# Editing a helical minibinder against a DUF1326 protein

The target was a DUF1326 domain-containing protein from Hyphomicrobiales, represented by this sequence: MPAYAHEAPTGWRYPYSCCSGFDCREVSSKVIGEGPEGYVIKGTGEIVSYSDARLKNSPDGEYHWCSVAGADDTRTICLFVPPHSF

The starting design was an 84-residue minibinder: SMSEKELKAFIDEKLEAMRENVLAISRAKHELVEALEMTEEDIKEFKELLRLFAKNPKDEKILEEIREFLNRAMENHLARAAAQ

In silico complex, binder last:
């Protein structure tokens, strides 16, 4: 099968620990906030701590969000953020 | 080539994993889709049921609906295997 939504738009592959990308997509930087304790998924209010194992450096400079069942209103499986974020 | 008994046990195992931890839902989905060789139509229905469960993880009625769906998917899978 040719490339599906399992690959990021820039050709890298989501890790297996992020469900191989099945529930992942690139999101606008406006979807993700930065608070004192971590990144904020603005649509749900969920905080992903800066020390959270689910937080990954994005290899393409874009935000990617992997959520339970791929829904916009569920908990984070993985969050990829641009590398200059702490 | 899992037997019906093995598939029922696998389904029970994955449902219990999801009940215990909503973060296990996506992995359980992937494993069940593969094991039951779900059609695209089944995958769409399964995803919506799992979304509802993820938002209401204490709602046993939704979990029972998922179990009923999985039993039907298992029966269809076994029927397809028997037809070969």
């Amino acid at each position: 099968m040719p490339a599906y939504a399992h690959e990021a738009p820039t050709g890298w592959r989501y890790p297996y620990s992020c469900c191989s990308g099945f529930d992942c997509r690139e999101v606008s930087s406006k979807v993700i906030g930065e608070g004192p304790e971590g990144y904020v998924i603005k649509g749900t209010g969920e905080i992903v701590s800066y020390s959270d194992a689910r937080l990954k450096n994005s290899p393409d400079g874009e935000y990617h969000w992997c959520s339970v069942a791929g829904a916009d209103d569920t908990r984070t499986i993985c969050l990829f953020v641009p590398p200059h974020s702490f | 080539s899992m037997s019906e008994k093995e598939l029922k046990a696998f389904i029970d195992e994955k449902l219990e994993a999801m009940r215990e931890n909503v973060l296990a839902i996506s992995r359980a989905k992937h494993e069940l889709v593969e094991a039951l060789e779900m059609t695209e139509e089944d995958i769409k229905e399964f995803k919506e049921l799992l979304r509802l469960f993820a938002k209401n993880p204490k709602d046993e009625k939704i979990l029972e609906e998922i179990r009923e769906f999985l039993n039907r998917a298992m029966e269809n899978h076994l029927a397809r295997a028997a037809a070969q």

The target site consisted mostly of loops, around A3 and Y4, Y16 to D23, and V68 to R75, with I77 on a strand. All structures and outcomes described here were computed, and none came from an assay. Each edit was made to the binder in the working design, meaning the best design up to that point.

## 1. Position 23

The binder with L to F at position 23 was predicted to be a stronger hit than the starting design. The leucine version could not be placed reliably on the target, whereas F23 rested against target V68 and R75. In this pose, the broad ring may have helped by covering the valine and the arginine's hydrocarbon stem. This became the working design.

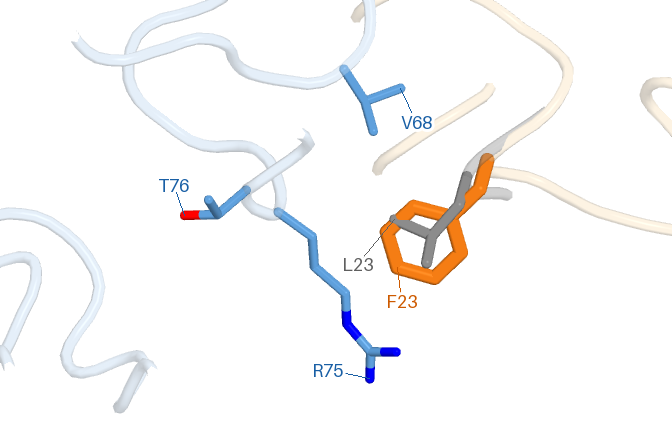
L to F at position 23, with the old side chain in gray, the new one in orange, and target V68, R75 and T76 in blue. Each close-up shows one of several predicted models, with close polar atoms joined by dashes; the discussion ignores those that don't recur across predictions.

## 2. Position 23

F to D at position 23 was likely a setback. With the ring gone from target V68 and R75, the binder had no well-defined pose. Aspartate is costly to remove from water, so its charge probably suited this partly nonpolar patch poorly. F23 stayed.

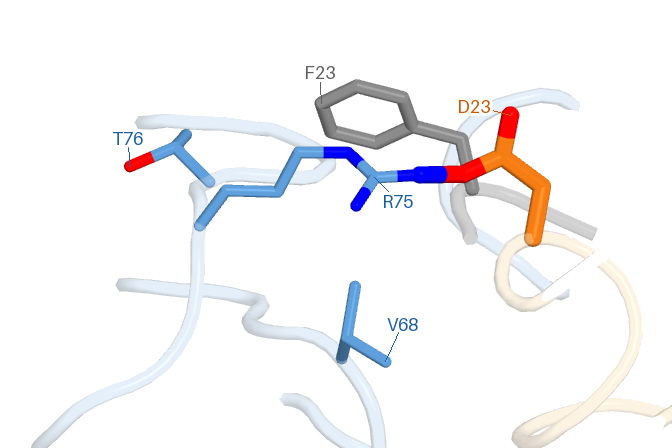
F to D at position 23, beside target V68, R75 and T76.

## 3. Position 26

With S to H at position 26, affinity in silico declined sharply relative to the working design. S26 had fitted against target C19 and D23, hydrogen bonding to D23 and the backbone of target A69. The histidine variant found no dependable placement, suggesting that a ring was too large for this snug polar spot. Serine was retained.

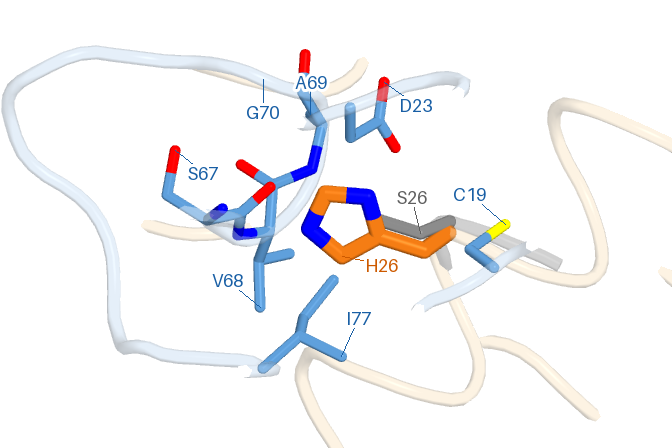
S to H at position 26, overlaid on the earlier pose near target C19, D23 and A69.

## 4. Position 29

Predicted affinity after K to S at position 29 stood above that of the working design. A salt bridge to target D23 gave way to a hydrogen bond to target S20, and the binder shifted. Its V22 met target V68 and R75, while its F23 traded target V68 for R54. Binder S26 lost its bond to target A69, and binder H30 left target F22.

The shorter side chain may have allowed a better overall fit, outweighing the salt bridge. The edit was carried forward.

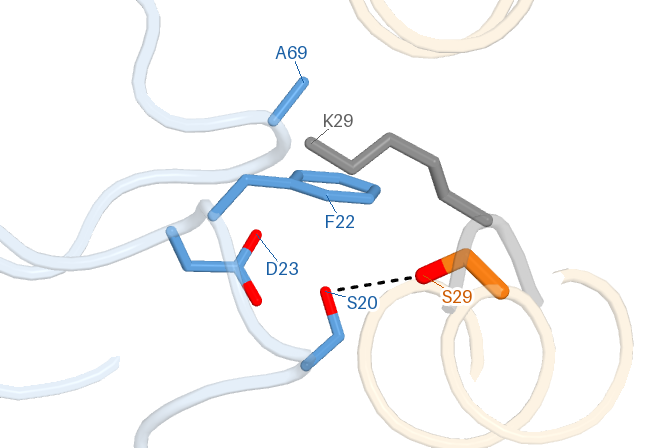
K to S at position 29, with target S20, F22, D23 and A69.

## 5. Position 30

The binder with H to L at position 30 was modelled as a stronger hit than the working design. Histidine had touched target H6, Y16 and S20 and hydrogen bonded to the S20 backbone. Leucine lay against target Y16 and C19, a nonpolar surface that plausibly suited it better. Binder S26 also gained packing with target C19 and I77, and binder S29 with target F22. L30 was kept.

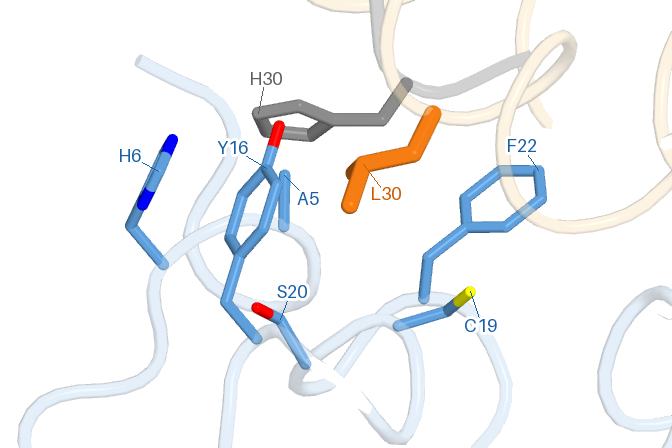
H to L at position 30, among target H6, Y16, C19 and S20.

## 6. Positions 22 and 33

V to A at position 22, together with V to A at position 33, was likely an improvement. Binder A22 kept contact with target R75 but gave up V68 and I77, while binder A33 reached target Y4 as well as F22. Elsewhere, binder F46 met target F22, and binder F23 left target R54.

Smaller side chains may have let the helices settle closer, though neither edit could be credited alone. Both entered the working design.

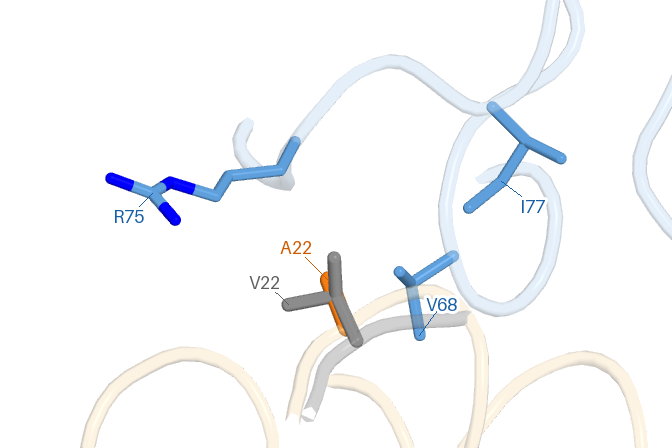
V to A at position 22, near target V68, R75 and I77.

## 7. Position 50

With L to G at position 50, computed affinity fell far below that of the working design. L50, on helix 3, had pressed against target F22, and the glycine variant had no reliable binding position. Glycine removes the side chain and tends to destabilize helices, and either effect could have contributed. The edit was dropped.

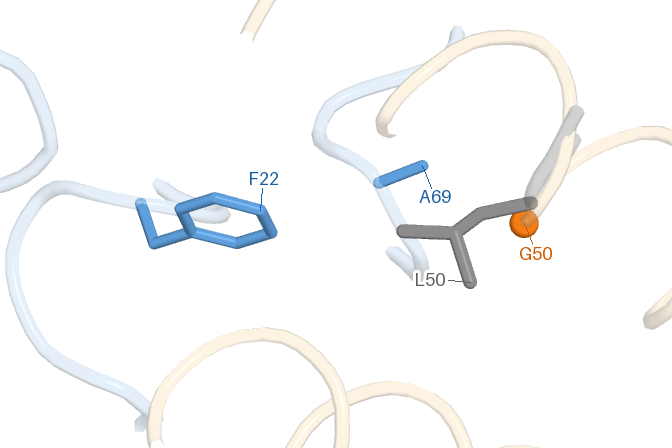
L to G at position 50, overlaid on the earlier pose beside target F22 and A69.

## 8. Positions 34 and 47

Expected affinity after E to L at position 34 and K to V at position 47 stood far below that of the working design. L34 still touched target Y4 but lacked glutamate's hydrogen bond to target Y16. V47 still touched target F22 and A69 but lacked lysine's bond to the F22 backbone. Binder A33 also lost contact with target F22.

Packing apparently did not compensate for the missing polar contacts, but this design could not separate the two edits. Neither was kept.

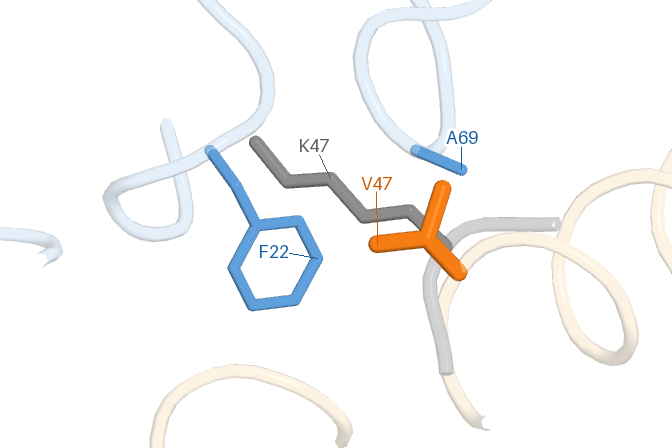
K to V at position 47, with target F22 and A69.

## 9. Position 47

The binder with K to I at position 47 was predicted to be a much weaker hit than the working design. It had no settled pose, whereas lysine had both packed against target F22 and A69 and bonded to the target backbone. Isoleucine lacks lysine's reach and amino group, which probably explained the loss. K47 remained.

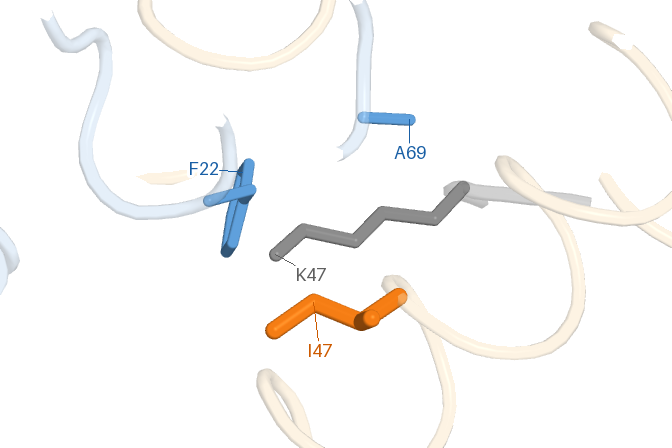
K to I at position 47, next to target F22 and A69.

## 10. Position 30

L to F at position 30 was likely a major setback. In the working design, leucine nestled among target Y4, Y16 and C19. Phenylalanine instead lay against target H6, S20 and G21, and binder S26 lost contact with target C19. Histidine had also reached toward target H6 and S20, suggesting that rings fitted here less well than a branched aliphatic chain. Leucine stayed.

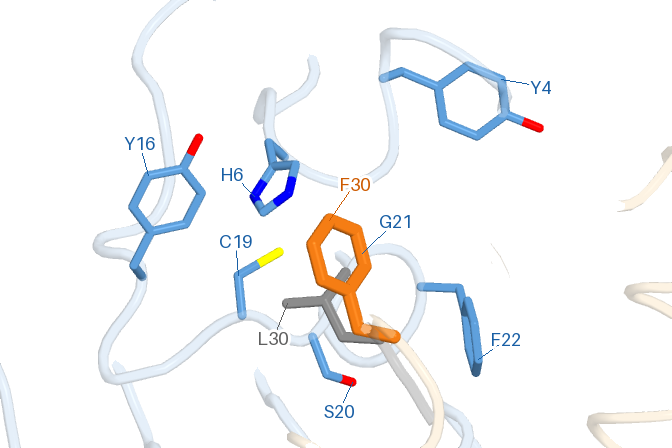
L to F at position 30, among target Y4, H6, Y16, C19, S20 and G21.

## 11. Position 47

With K to W at position 47, affinity in silico dropped steeply relative to the working design. Lysine's contacts with target F22 and A69 gave way to an uncertain pose. Tryptophan's bulk seemed no better a substitute than isoleucine for a flexible chain with a charged tip. The edit was discarded.

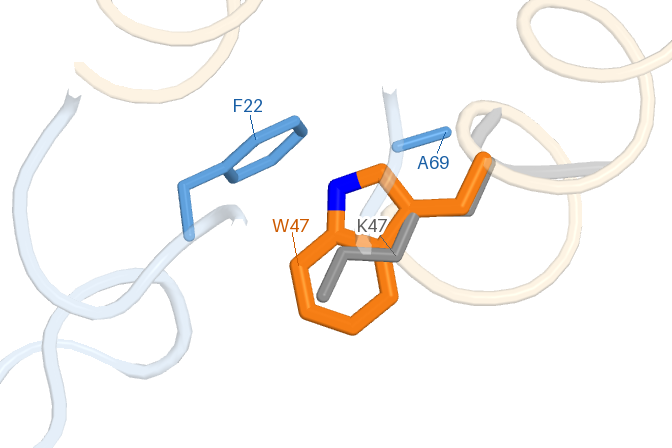
K to W at position 47, overlaid on the earlier pose with target F22 and A69.

## 12. Position 54

Modelled affinity after A to W at position 54 stood below that of the working design. Alanine had sat against target V68 and T74, while tryptophan touched T74 and R75. The large ring probably could not fit the space beside target V68, so A54 was retained.

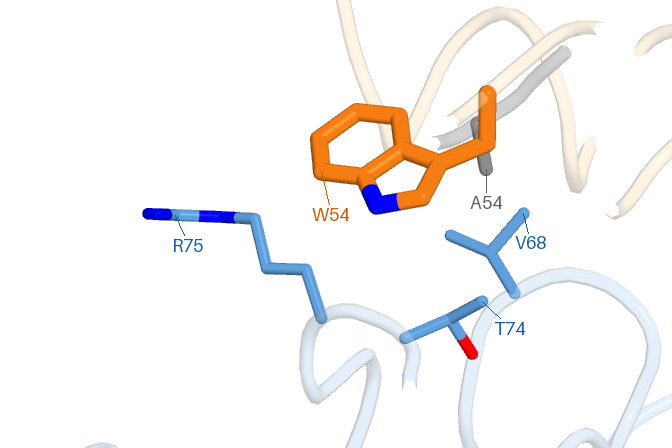
A to W at position 54, near target V68, T74 and R75.

## 13. Position 51

The binder with R to M at position 51 was computed to be a far weaker hit than the working design. Arginine had lain along target A71 and D73, forming a salt bridge with the latter. The methionine variant could not be placed with confidence. Since methionine is long but neutral, the missing charge was a likely cause. R51 stayed.

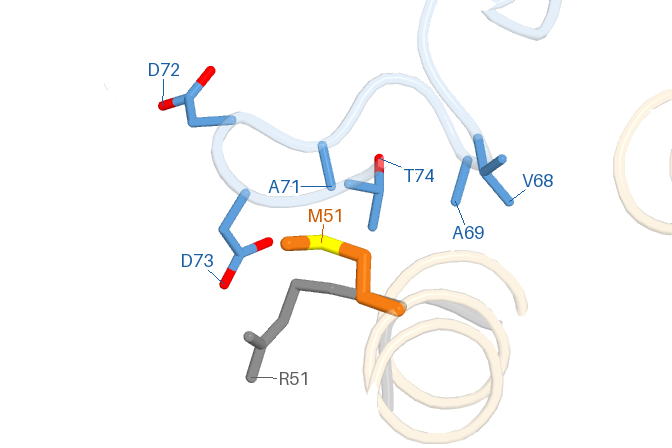
R to M at position 51, overlaid on the earlier pose near target A71, D72 and D73.

## 14. Position 23

F to N at position 23 was likely a wash. By now the ring rested on target I77, which asparagine only grazed. Binder R27 lost its hydrogen bond to the target Y16 backbone, and binder I43 left target F22. These losses did not explain the even outcome, though the ring may have mattered less since the pose shifted. The working design kept F23.

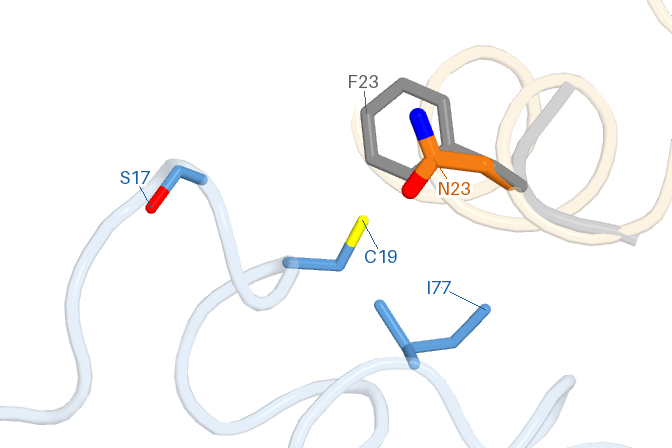
F to N at position 23, with target S17, C19 and I77.

## 15. Position 34

With E to M at position 34, affinity in silico was on par with the working design. Glutamate had touched target Y4 and bonded to target Y16, whereas methionine made no lasting contact. Binder E31 gained a hydrogen bond to Y16, perhaps compensating. This tolerance hinted that position 47 caused most of the loss in design 8. E34 was left in place.

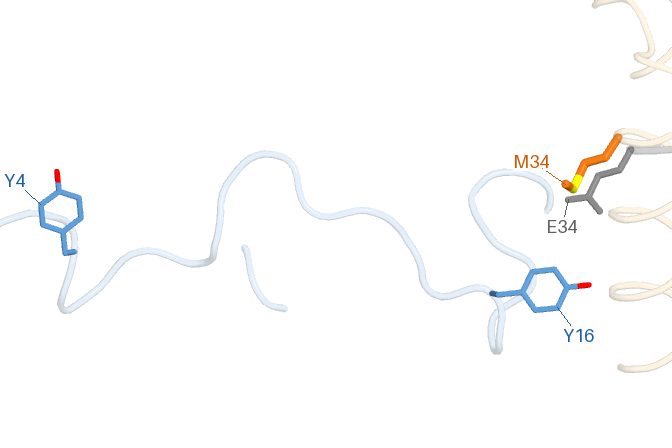
E to M at position 34, beside target Y4 and Y16.

## 16. Position 46

Predicted affinity after F to L at position 46 stood below that of the working design. Phenylalanine had leaned on target F22, which leucine scarcely reached. Binder S26 also lost target C19, and binder A33 lost target F22, so the larger ring may have steadied the surrounding packing. F46 was kept.

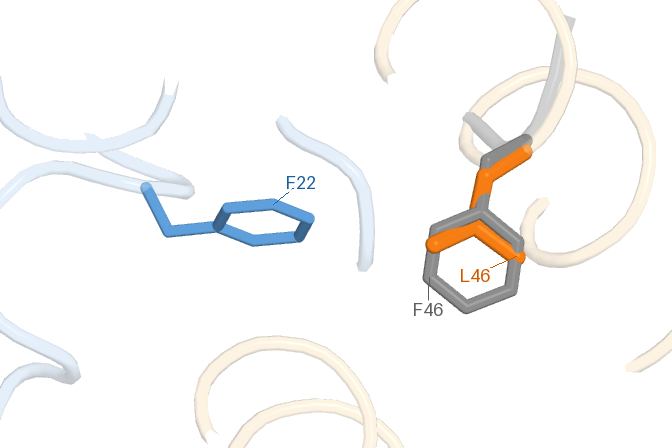
F to L at position 46, with target F22.

## The final design

Design 6 was the best overall, with a confidently modelled interface and far better predicted binding than the start. It carried V to A at position 22, L to F at position 23, K to S at position 29, H to L at position 30 and V to A at position 33.

Its sequence was: SMSEKELKAFIDEKLEAMRENAFAISRASLELAEALEMTEEDIKEFKELLRLFAKNPKDEKILEEIREFLNRAMENHLARAAAQ

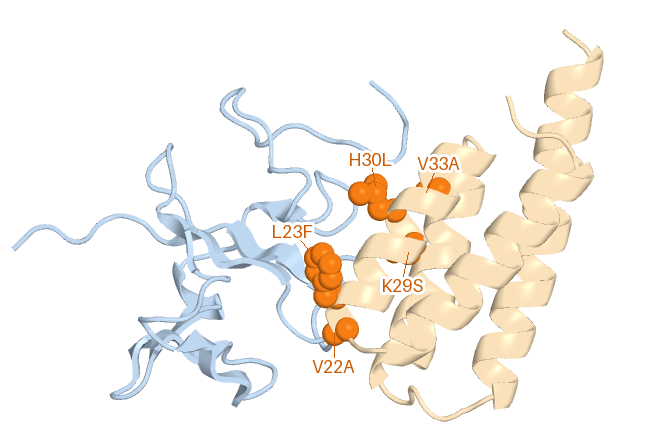
The final complex, with the target in pale blue, the binder in pale orange and the side chains changed from the start as orange spheres.

## What this target wants from a binder

The predictions favored binder helices 2 and 3 gathered around target F22, with large hydrophobic side chains at positions 46 and 50 and further contacts from binder S29, A33 and I43. Leucine at position 30 suited target Y4, Y16 and C19. Small residues fared better at several other contact points: serine at 26 and 29, alanine at 54, and alanines at 22 and 33, tested only together.

They also favored long, positively charged side chains at binder positions 47 and 51, with lysine reaching the target F22 backbone and arginine pairing with target D73. Positions 23 and 34 were more forgiving in the final pose, accepting asparagine and methionine respectively.

The predictions argued against rings at binder positions 26, 30 and 54, hydrophobic replacements at 47 and 51, smaller side chains at 46 and 50, and, at least in the early pose, a negative charge at 23.